User: The target is a bacterial tetratricopeptide repeat domain protein.

Target sequence: MGQFQKAPITNIVEDATFDFTMGDADIGIAKLQAALAEQPEAFEAWHALCEIFYSEKRFDEALEAAEKAHALRPDDLFVNTSLSRIWLEKGSKEQAEHFGAQARMASWKEQLTNPDASQSQTDLA

Starting minibinder sequence: SRKLRRLKIILKKLKNKFKDNPAAQKLVDKIIAAHKKLEAADEAFGGGMPDSEIDFSEAEPILAYYFVNNPGMSREEWEVVFKVRIIIRA

A model of the two together, with the target as the first chain:
Amino acid sequence: MGQFQKAPITNIVEDATFDFTMGDADIGIAKLQAALAEQPEAFEAWHALCEIFYSEKRFDEALEAAEKAHALRPDDLFVNTSLSRIWLEKGSKEQAEHFGAQARMASWKEQLTNPDASQSQTDLA
Amino acid sequence: SRKLRRLKIILKKLKNKFKDNPAAQKLVDKIIAAHKKLEAADEAFGGGMPDSEIDFSEAEPILAYYFVNNPGMSREEWEVVFKVRIIIRA
């Protein structure tokens, strides 16, 4: 049954993000949801869906997608930042601070594994 | 290249969308400067450079540094980082 390869999930995520950027968020959401029906463990698709919902101020839907992505990669810097921001919008400072702390820990782990990349780059201050 | 054209469109829209946010403007402008160098490299290649051969070595460090050192960045800055990173990694 593996005679045909499906489009790489990263291409679908790029297309959906572009659709969203062009003002077609509903088209982007539909693409991501179709991809997730086929590949329910696609972290990047869950996280992109979360970010589109967050930008559209659909915070309950953003939270659901972010929790799916978080279950797949609990230590991911991006998804923990997304969760912190979603919970802040939903009015839970306690949850926002919890996931903010997780994002800071993920950031420190990133620096420990890639110290030269972060130390020698342009200051964006 | 298709990736470079899409990135150009995204950067122009983000710059306009966040015209009232100086930190997001500064971030977008730094990414635009890196993108212009990639466009020049594509022109020197003769145009039509495959997406897989684009050297993002200048743009990726800007995003990586910013992301690692600003986990509490504004929603607007977050959107810039997220959208640009998706295109680069695709």

Advisor: All structures and changes in binding described here are computed predictions that no measurement has confirmed.

User: The first round is R6W. In the binder's first helix, R6 rests against target E14 and F18 and forms salt bridges with E14 and D15. What does tryptophan do?

Advisor: It is predicted to weaken binding, so the starting design remains the incumbent, the best design so far. The variant cannot be placed reliably on the target, which leaves its contacts unknown. Losing a positive charge beside two acidic residues, while adding a bulky ring, may be the cost.

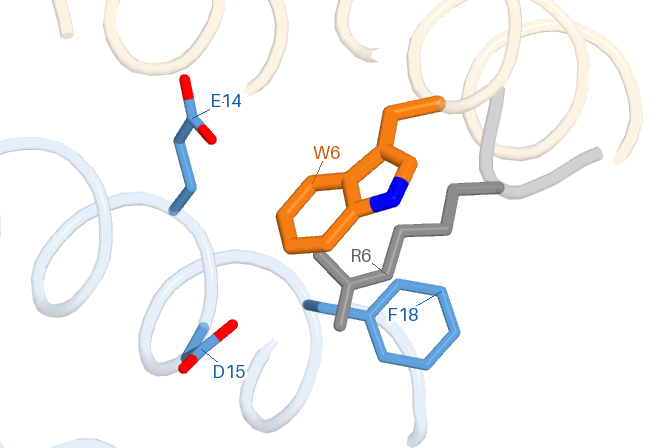
R6W is shown with the old side chain in gray, the new one in orange, and target E14, D15 and F18 in blue. The close-ups each come from a single predicted structure, whose polar contacts are dashed; the discussion ignores those that don't recur across predictions.

User: What about W78R+R85F, in the fourth helix? Binder W78 hydrogen-bonds to target E51 and lies against E51, F78, T81 and R85. The binder's own R85 touches target F78.

Advisor: Predicted binding is about the same, and the incumbent stays. The binder shifts, its F85 still meets target F78, and its R78 sits near the like charge of target R85. That looks unfavorable, so the contacts do not readily explain the even result.

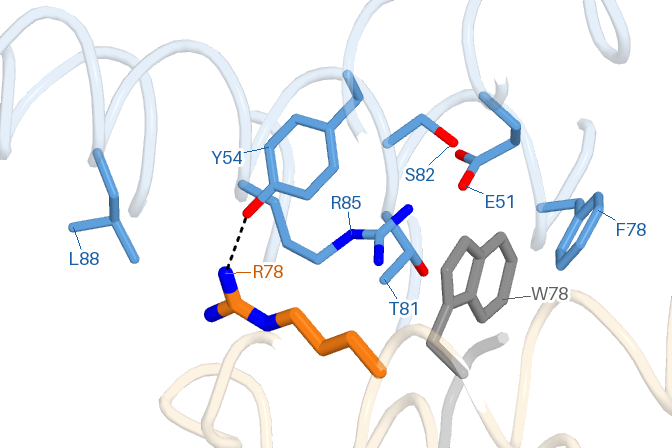
W78R is shown among target E51, Y54, F78, T81 and R85.

User: Next is P61N, in the third helix, where the proline has no steady contact with the target.

Advisor: This variant is predicted to bind more tightly and becomes the incumbent. N61 only grazes target A117. Elsewhere, the backbone of binder S74 gains a hydrogen bond to target R85 and binder W78 reaches target Y54, while contacts with target S118 and L124 drop away. Proline disrupts helical hydrogen bonding, so its removal may let the helix settle better.

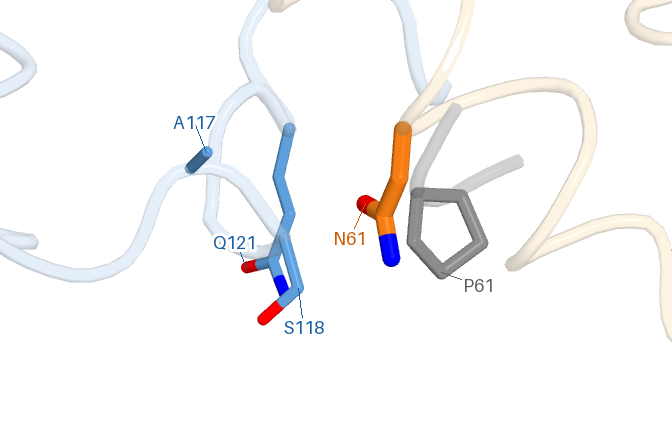
P61N is shown with target A117, S118 and Q121.

User: And Y65D? In this incumbent, binder Y65, also in the third helix, makes no lasting target contact.

Advisor: It leaves predicted binding essentially unchanged and is not kept. D65 makes no lasting contact either, which suggests that the interface depends little on this side chain.

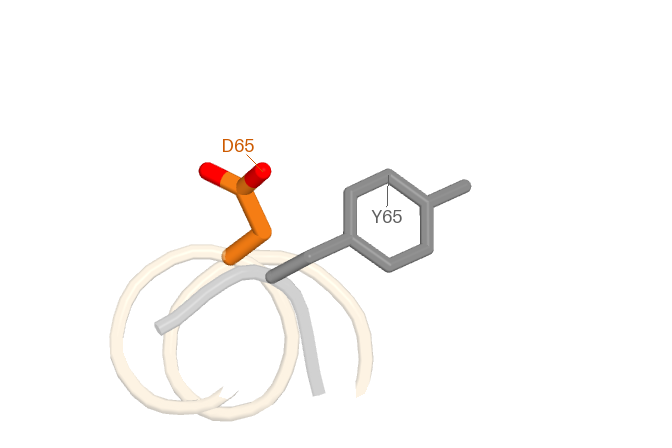
Y65D is shown with no target residue near enough to draw.

User: How does F82S fare? Binder F82, in the fourth helix, sits against target F20, A48 and E51.

Advisor: The substitution is predicted to strengthen binding, and it is carried forward. S82 touches target E51 and hydrogen-bonds to it, and binder I86 now reaches E51 too. A small hydroxyl probably suits that carboxylate better than a large nonpolar ring, and it may leave room for neighbors to approach.

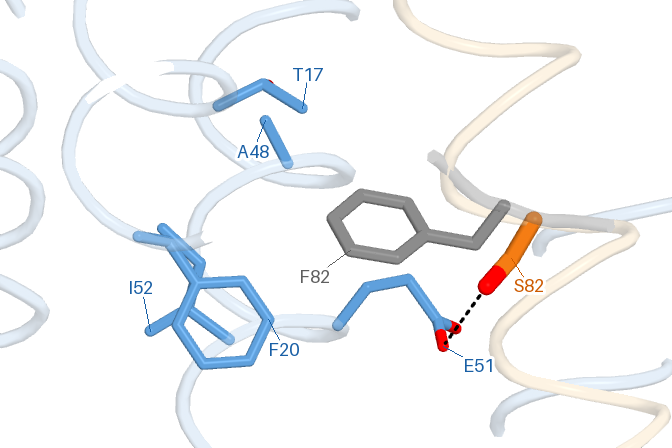
F82S is shown with target T17, F20, A48, E51 and I52.

User: What about R85I alone? Binder R85 leans on target F78.

Advisor: No appreciable change in binding is predicted, so the incumbent stands. I85 leans on the same ring, while binder F67 trades target L77 for G100 and A103. Arginine, phenylalanine and isoleucine all make the contact with target F78, so it seems not to need a charge.

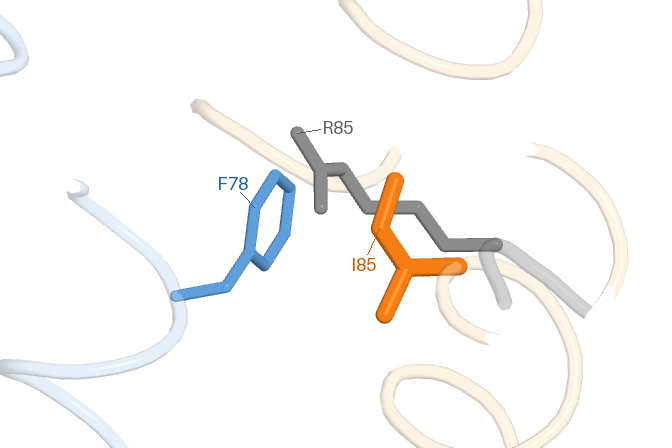
Binder R85I is shown beside target F78.

User: Next comes M73E. This binder loop residue hydrogen-bonds through its backbone to target R85.

Advisor: The variant is predicted to bind far more weakly and is dropped. E73 keeps the backbone bond and even adds a salt bridge to target R85, so the contacts do not account for the loss. Perhaps methionine supports the loop's shape in a way that glutamate cannot.

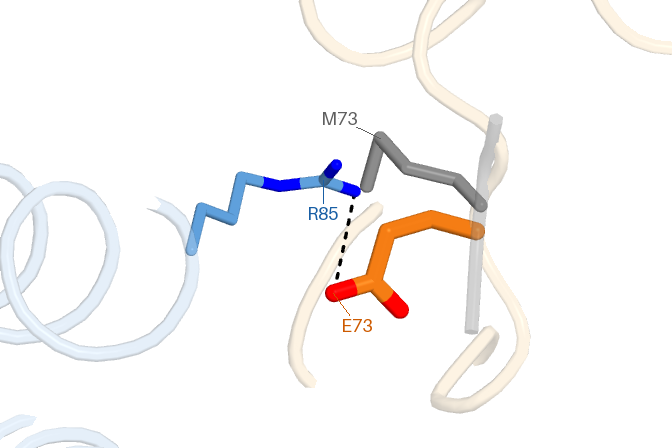
M73E is shown beside target R85.

User: What happens with Y65W+W78Q? Binder Y65 currently touches target Q121. Binder W78 lies among target E51, Y54, F78, T81 and R85, hydrogen-bonded to E51.

Advisor: Together they are predicted to weaken binding greatly, and neither is kept. W65 spreads over target Q111, S118 and Q121, but Q78 holds only target R85, by packing and a hydrogen bond. The binder shifts and its M73 loses the backbone bond. Losing the broad indole surface is a plausible cause, but the substitutions are not separated, and the earlier pair containing W78R came out level.

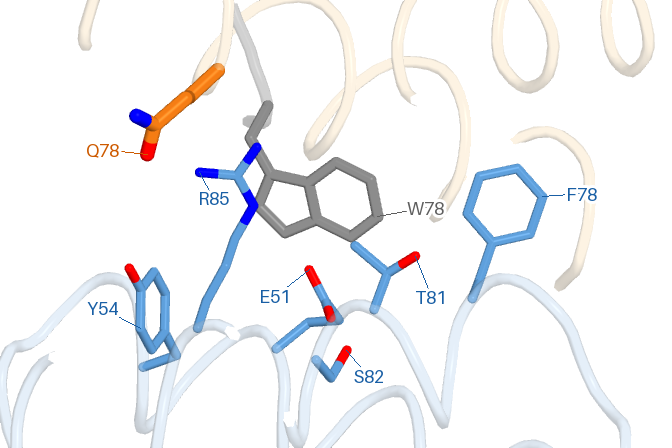
W78Q is shown among target E51, Y54, F78, T81, S82 and R85.

User: And R2K+R6N, in the first helix? Binder R2 forms a salt bridge with target D15. Binder R6 pairs with target E14 and D15 and also touches F18.

Advisor: This pair is predicted to bind more weakly, so the incumbent holds. K2 preserves its salt bridge, whereas N6 retains only the contact with target F18. Farther off, binder W78 loses its hydrogen bond to target E51. Reduced charge pairing at the acidic patch is a likely contributor, although R6N is not tested alone.

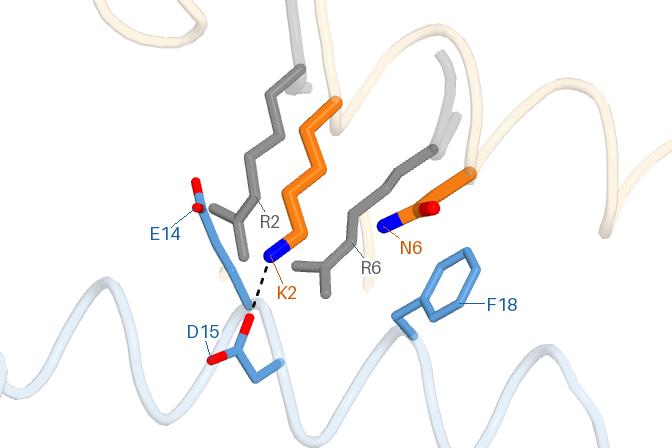
R2K+R6N is shown with target E14, D15 and F18.

User: What does E79K do? Binder E79, in the fourth helix, only brushes target F20 and S55.

Advisor: It is predicted to weaken binding sharply and is set aside. K79 settles against target S55 and binder N61 against target A117, neither of which explains the result. The reversed charge might be unwelcome between binder R75 and K83, both already positive.

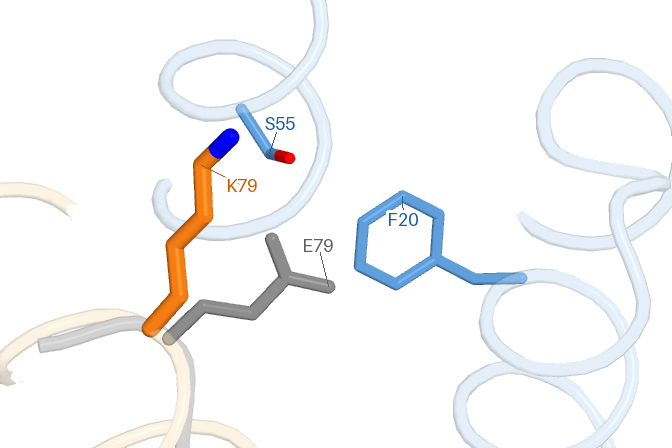
E79K is shown with target F20 and S55.

User: Now R6V+S74T. Binder R6 has its salt bridges to target E14 and D15 and its contact with F18. In the loop, binder S74 makes a backbone hydrogen bond to target R85.

Advisor: Binding is predicted to stay about level, and the incumbent is retained. V6 barely reaches target E14 and F18, and T74 barely reaches target R85. However, binder K3 picks up a salt bridge with target E14. That may compensate, which would mean the acidic patch needs positive partners but not necessarily one at position 6.

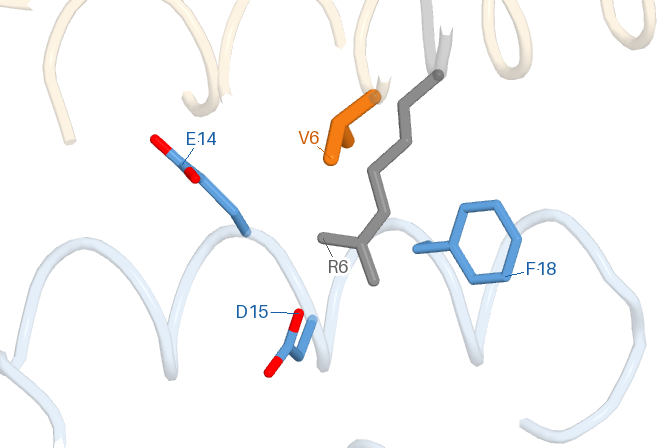
R6V is shown with target E14, D15 and F18.

User: How about Y65D+R75N? Binder Y65 touches target Q121. Binder R75, in the fourth helix, rests on target Y54 and pairs with E89, close to the positive K57.

Advisor: The pair is predicted to strengthen binding, giving a new incumbent. D65 has no steady contact, while N75 stays against target Y54 and hydrogen-bonds to Y54, R85 and E89. A neutral amide can both donate and accept hydrogen bonds, which probably suits this patch of mixed charges and avoids repelling target K57. Y65D alone made little difference on an earlier incumbent, so R75N is the likelier source of the gain.

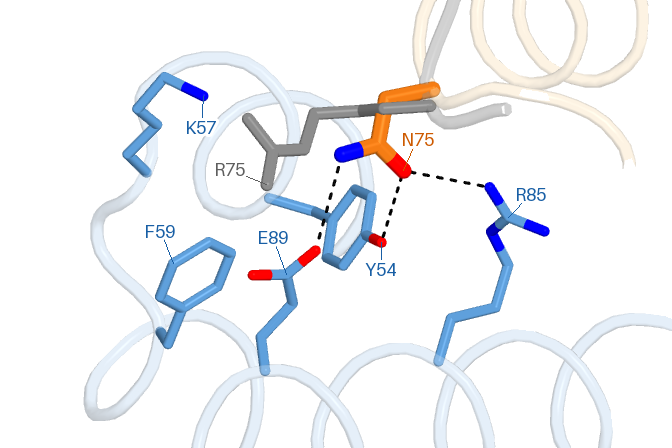
R75N is shown with target Y54, K57, F59, R85 and E89.

User: Next is K3R. In the first helix, binder K3 makes only glancing contact with target E14.

Advisor: With arginine there, the design is predicted to bind more weakly, so lysine stays. R3 lies against target E14 and forms a salt bridge with it. These contacts look favorable and leave the outcome unexplained.

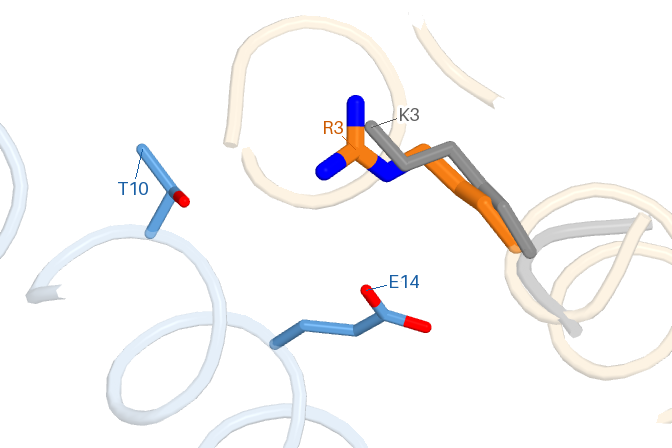
K3R is shown with target T10 and E14.

User: And I87F? Binder I87, late in the fourth helix, contacts target E14 and T17.

Advisor: This variant is predicted to bind more tightly and takes over as incumbent. F87 meets the same two residues, and its larger ring may cover that stretch of target helix more fully. Binder K3 gains a salt bridge with target E14, though binder R6 no longer packs against E14 and binder K83 loses its hydrogen bond to target T21.

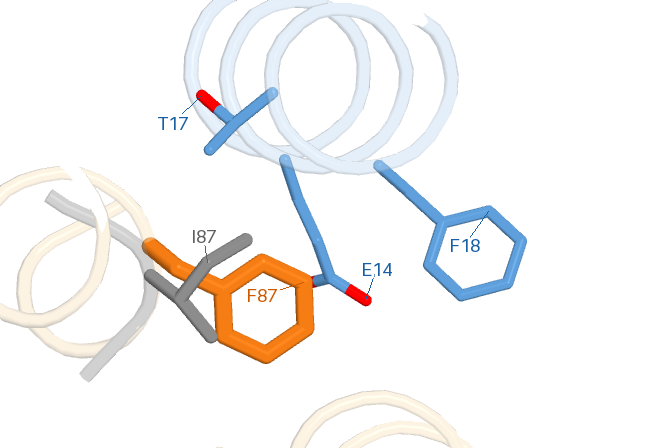
I87F is shown with target E14, T17 and F18.

User: What about N75E+A90S? Binder N75 hydrogen-bonds to target Y54, R85 and E89, and the binder's terminal A90 touches target V13 and E14.

Advisor: These substitutions are predicted to weaken binding and are not adopted. S90 keeps the alanine's contacts. E75 holds on to target Y54 and forms a salt bridge with R85, but sits near the negative E89, and the binder shifts. Either charge at position 75 seems to meet a like charge on the target, although A90S could share the blame.

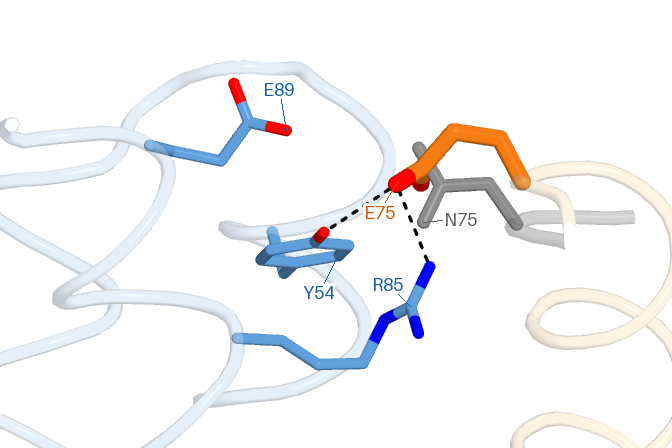
N75E is shown with target Y54, R85 and E89.

User: Then K13E+V81A. Binder K13, in the first helix, lies on target T21 and M22, and binder V81, in the fourth, skims target F78.

Advisor: The prediction is for much the same binding, so the incumbent is unchanged. E13 touches only target M22, and A81 has no steady partner. The binder moves, bringing its A64 onto target F78 and its V68 onto target L77, which may offset the lost contacts.

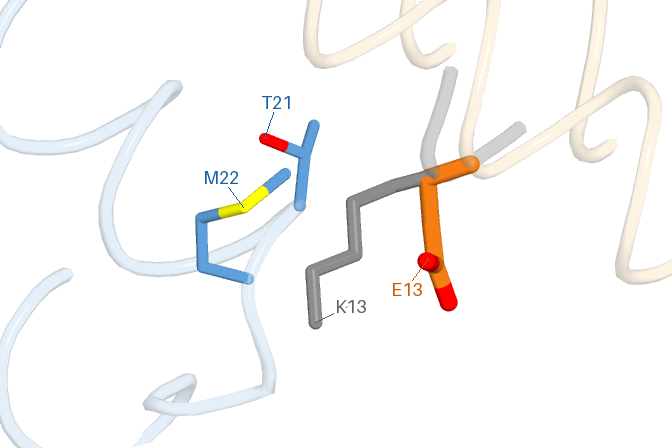
K13E is shown with target T21 and M22.

User: How does F67V+R85I do? Binder F67, in the third helix, contacts target L77, F78 and T81, and binder R85 contacts target F78.

Advisor: The variant is predicted to bind more tightly, and both substitutions are carried forward. V67 and I85 keep the same partners, but the binder shifts so that its L63, V68 and W78 meet target F78, L77 and S82, respectively. Some polar contacts go, including that of binder N75 with target E89. Compact branched side chains may fit more snugly around this hydrophobic patch. R85I alone was neutral on an earlier incumbent, which points to F67V or to the combination.

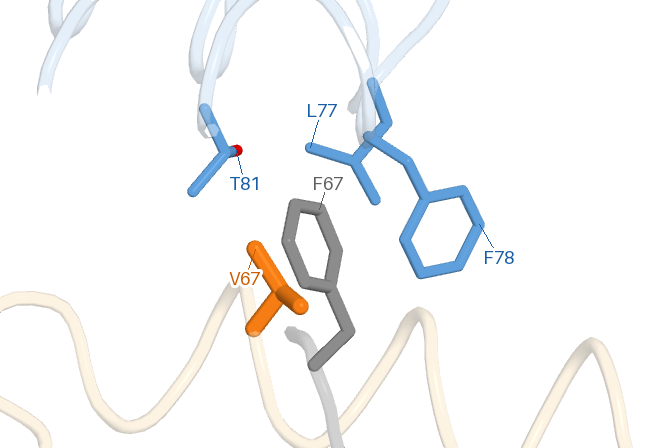
F67V is shown with target L77, F78 and T81.

User: What about F18H? The binder's own F18, in the first helix, has no stable target contact.

Advisor: Predicted binding hardly moves, and phenylalanine stays. H18 has no stable contact either, as expected for a position outside the interface.

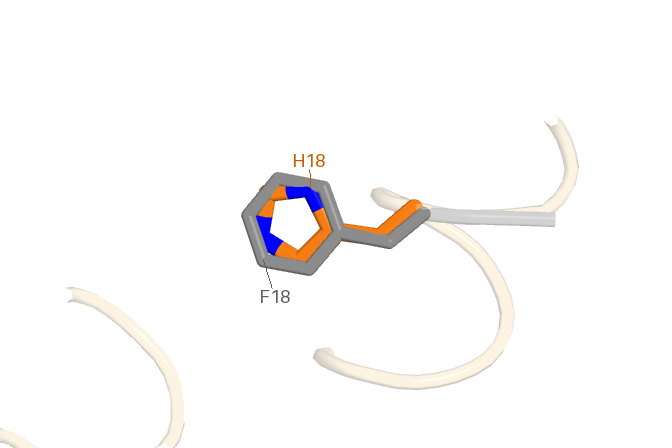
Binder F18H is shown with no target residue close enough to draw.

User: And D65Q? Binder D65 has no consistent partner on the target.

Advisor: The variant is predicted to bind about as tightly as the incumbent, which is kept. Q65 also lacks a consistent partner, again suggesting a tolerant position.

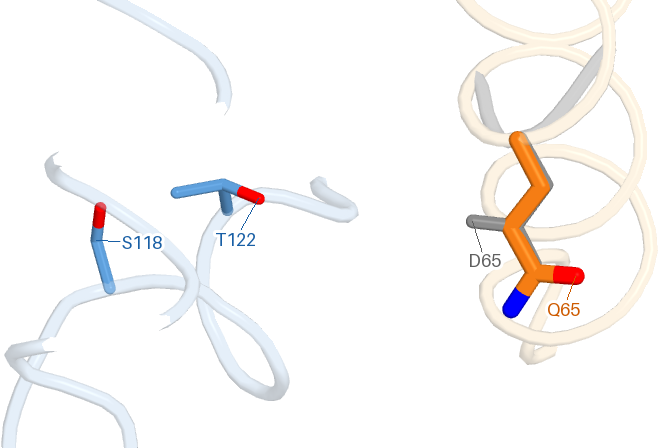
D65Q is shown with target S118 and T122.

User: Which design is best overall, and what does this target want from a binder?

Advisor: The best carries P61N+Y65D+F67V+R75N+F82S+R85I+I87F. It is predicted to bind far more tightly than the start, with a confidently modelled interface.

Its sequence: SRKLRRLKIILKKLKNKFKDNPAAQKLVDKIIAAHKKLEAADEAFGGGMPDSEIDFSEAENILADYVVNNPGMSNEEWEVVSKVIIFIRA

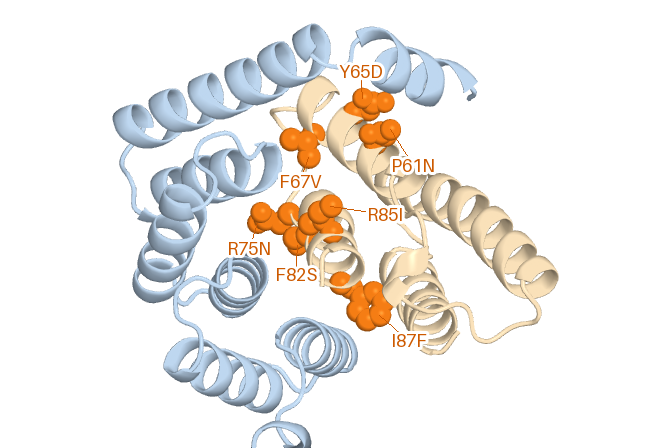
The final complex is shown with the target in pale blue, the binder in pale orange, and the side chains that differ from the start as orange spheres.

The predictions favor an interface built around the binder's fourth helix. Tryptophan at 78 spans target E51, Y54, T81, S82 and R85, a small polar residue at 82 sits by target E51, and a neutral amide at 75 faces the mixed charges around target R85. Binder I86 covers target T17, F20, H47 and A48, and an aromatic ring at 87 lies on target E14 and F18. Around target L77 and F78, the favored arrangement is aliphatic side chains at binder 63, 67, 68 and 85, with asparagine preferred over proline at 61.

In the first helix, the predictions favor positive residues such as binder R2 and R6 facing target E14 and D15, with binder I9 and I10 against target F18. Binder positions 18 and 65 appear tolerant.

They disfavor glutamate at binder 73 and lysine at 79 most clearly, along with tryptophan at 6 and arginine at 3. Asparagine at 6, glutamine at 78 and glutamate at 75 are also suspect, though each appears only in a pair. An added salt bridge is not enough reason to keep a substitution, since several variants that gain one are predicted to bind more weakly.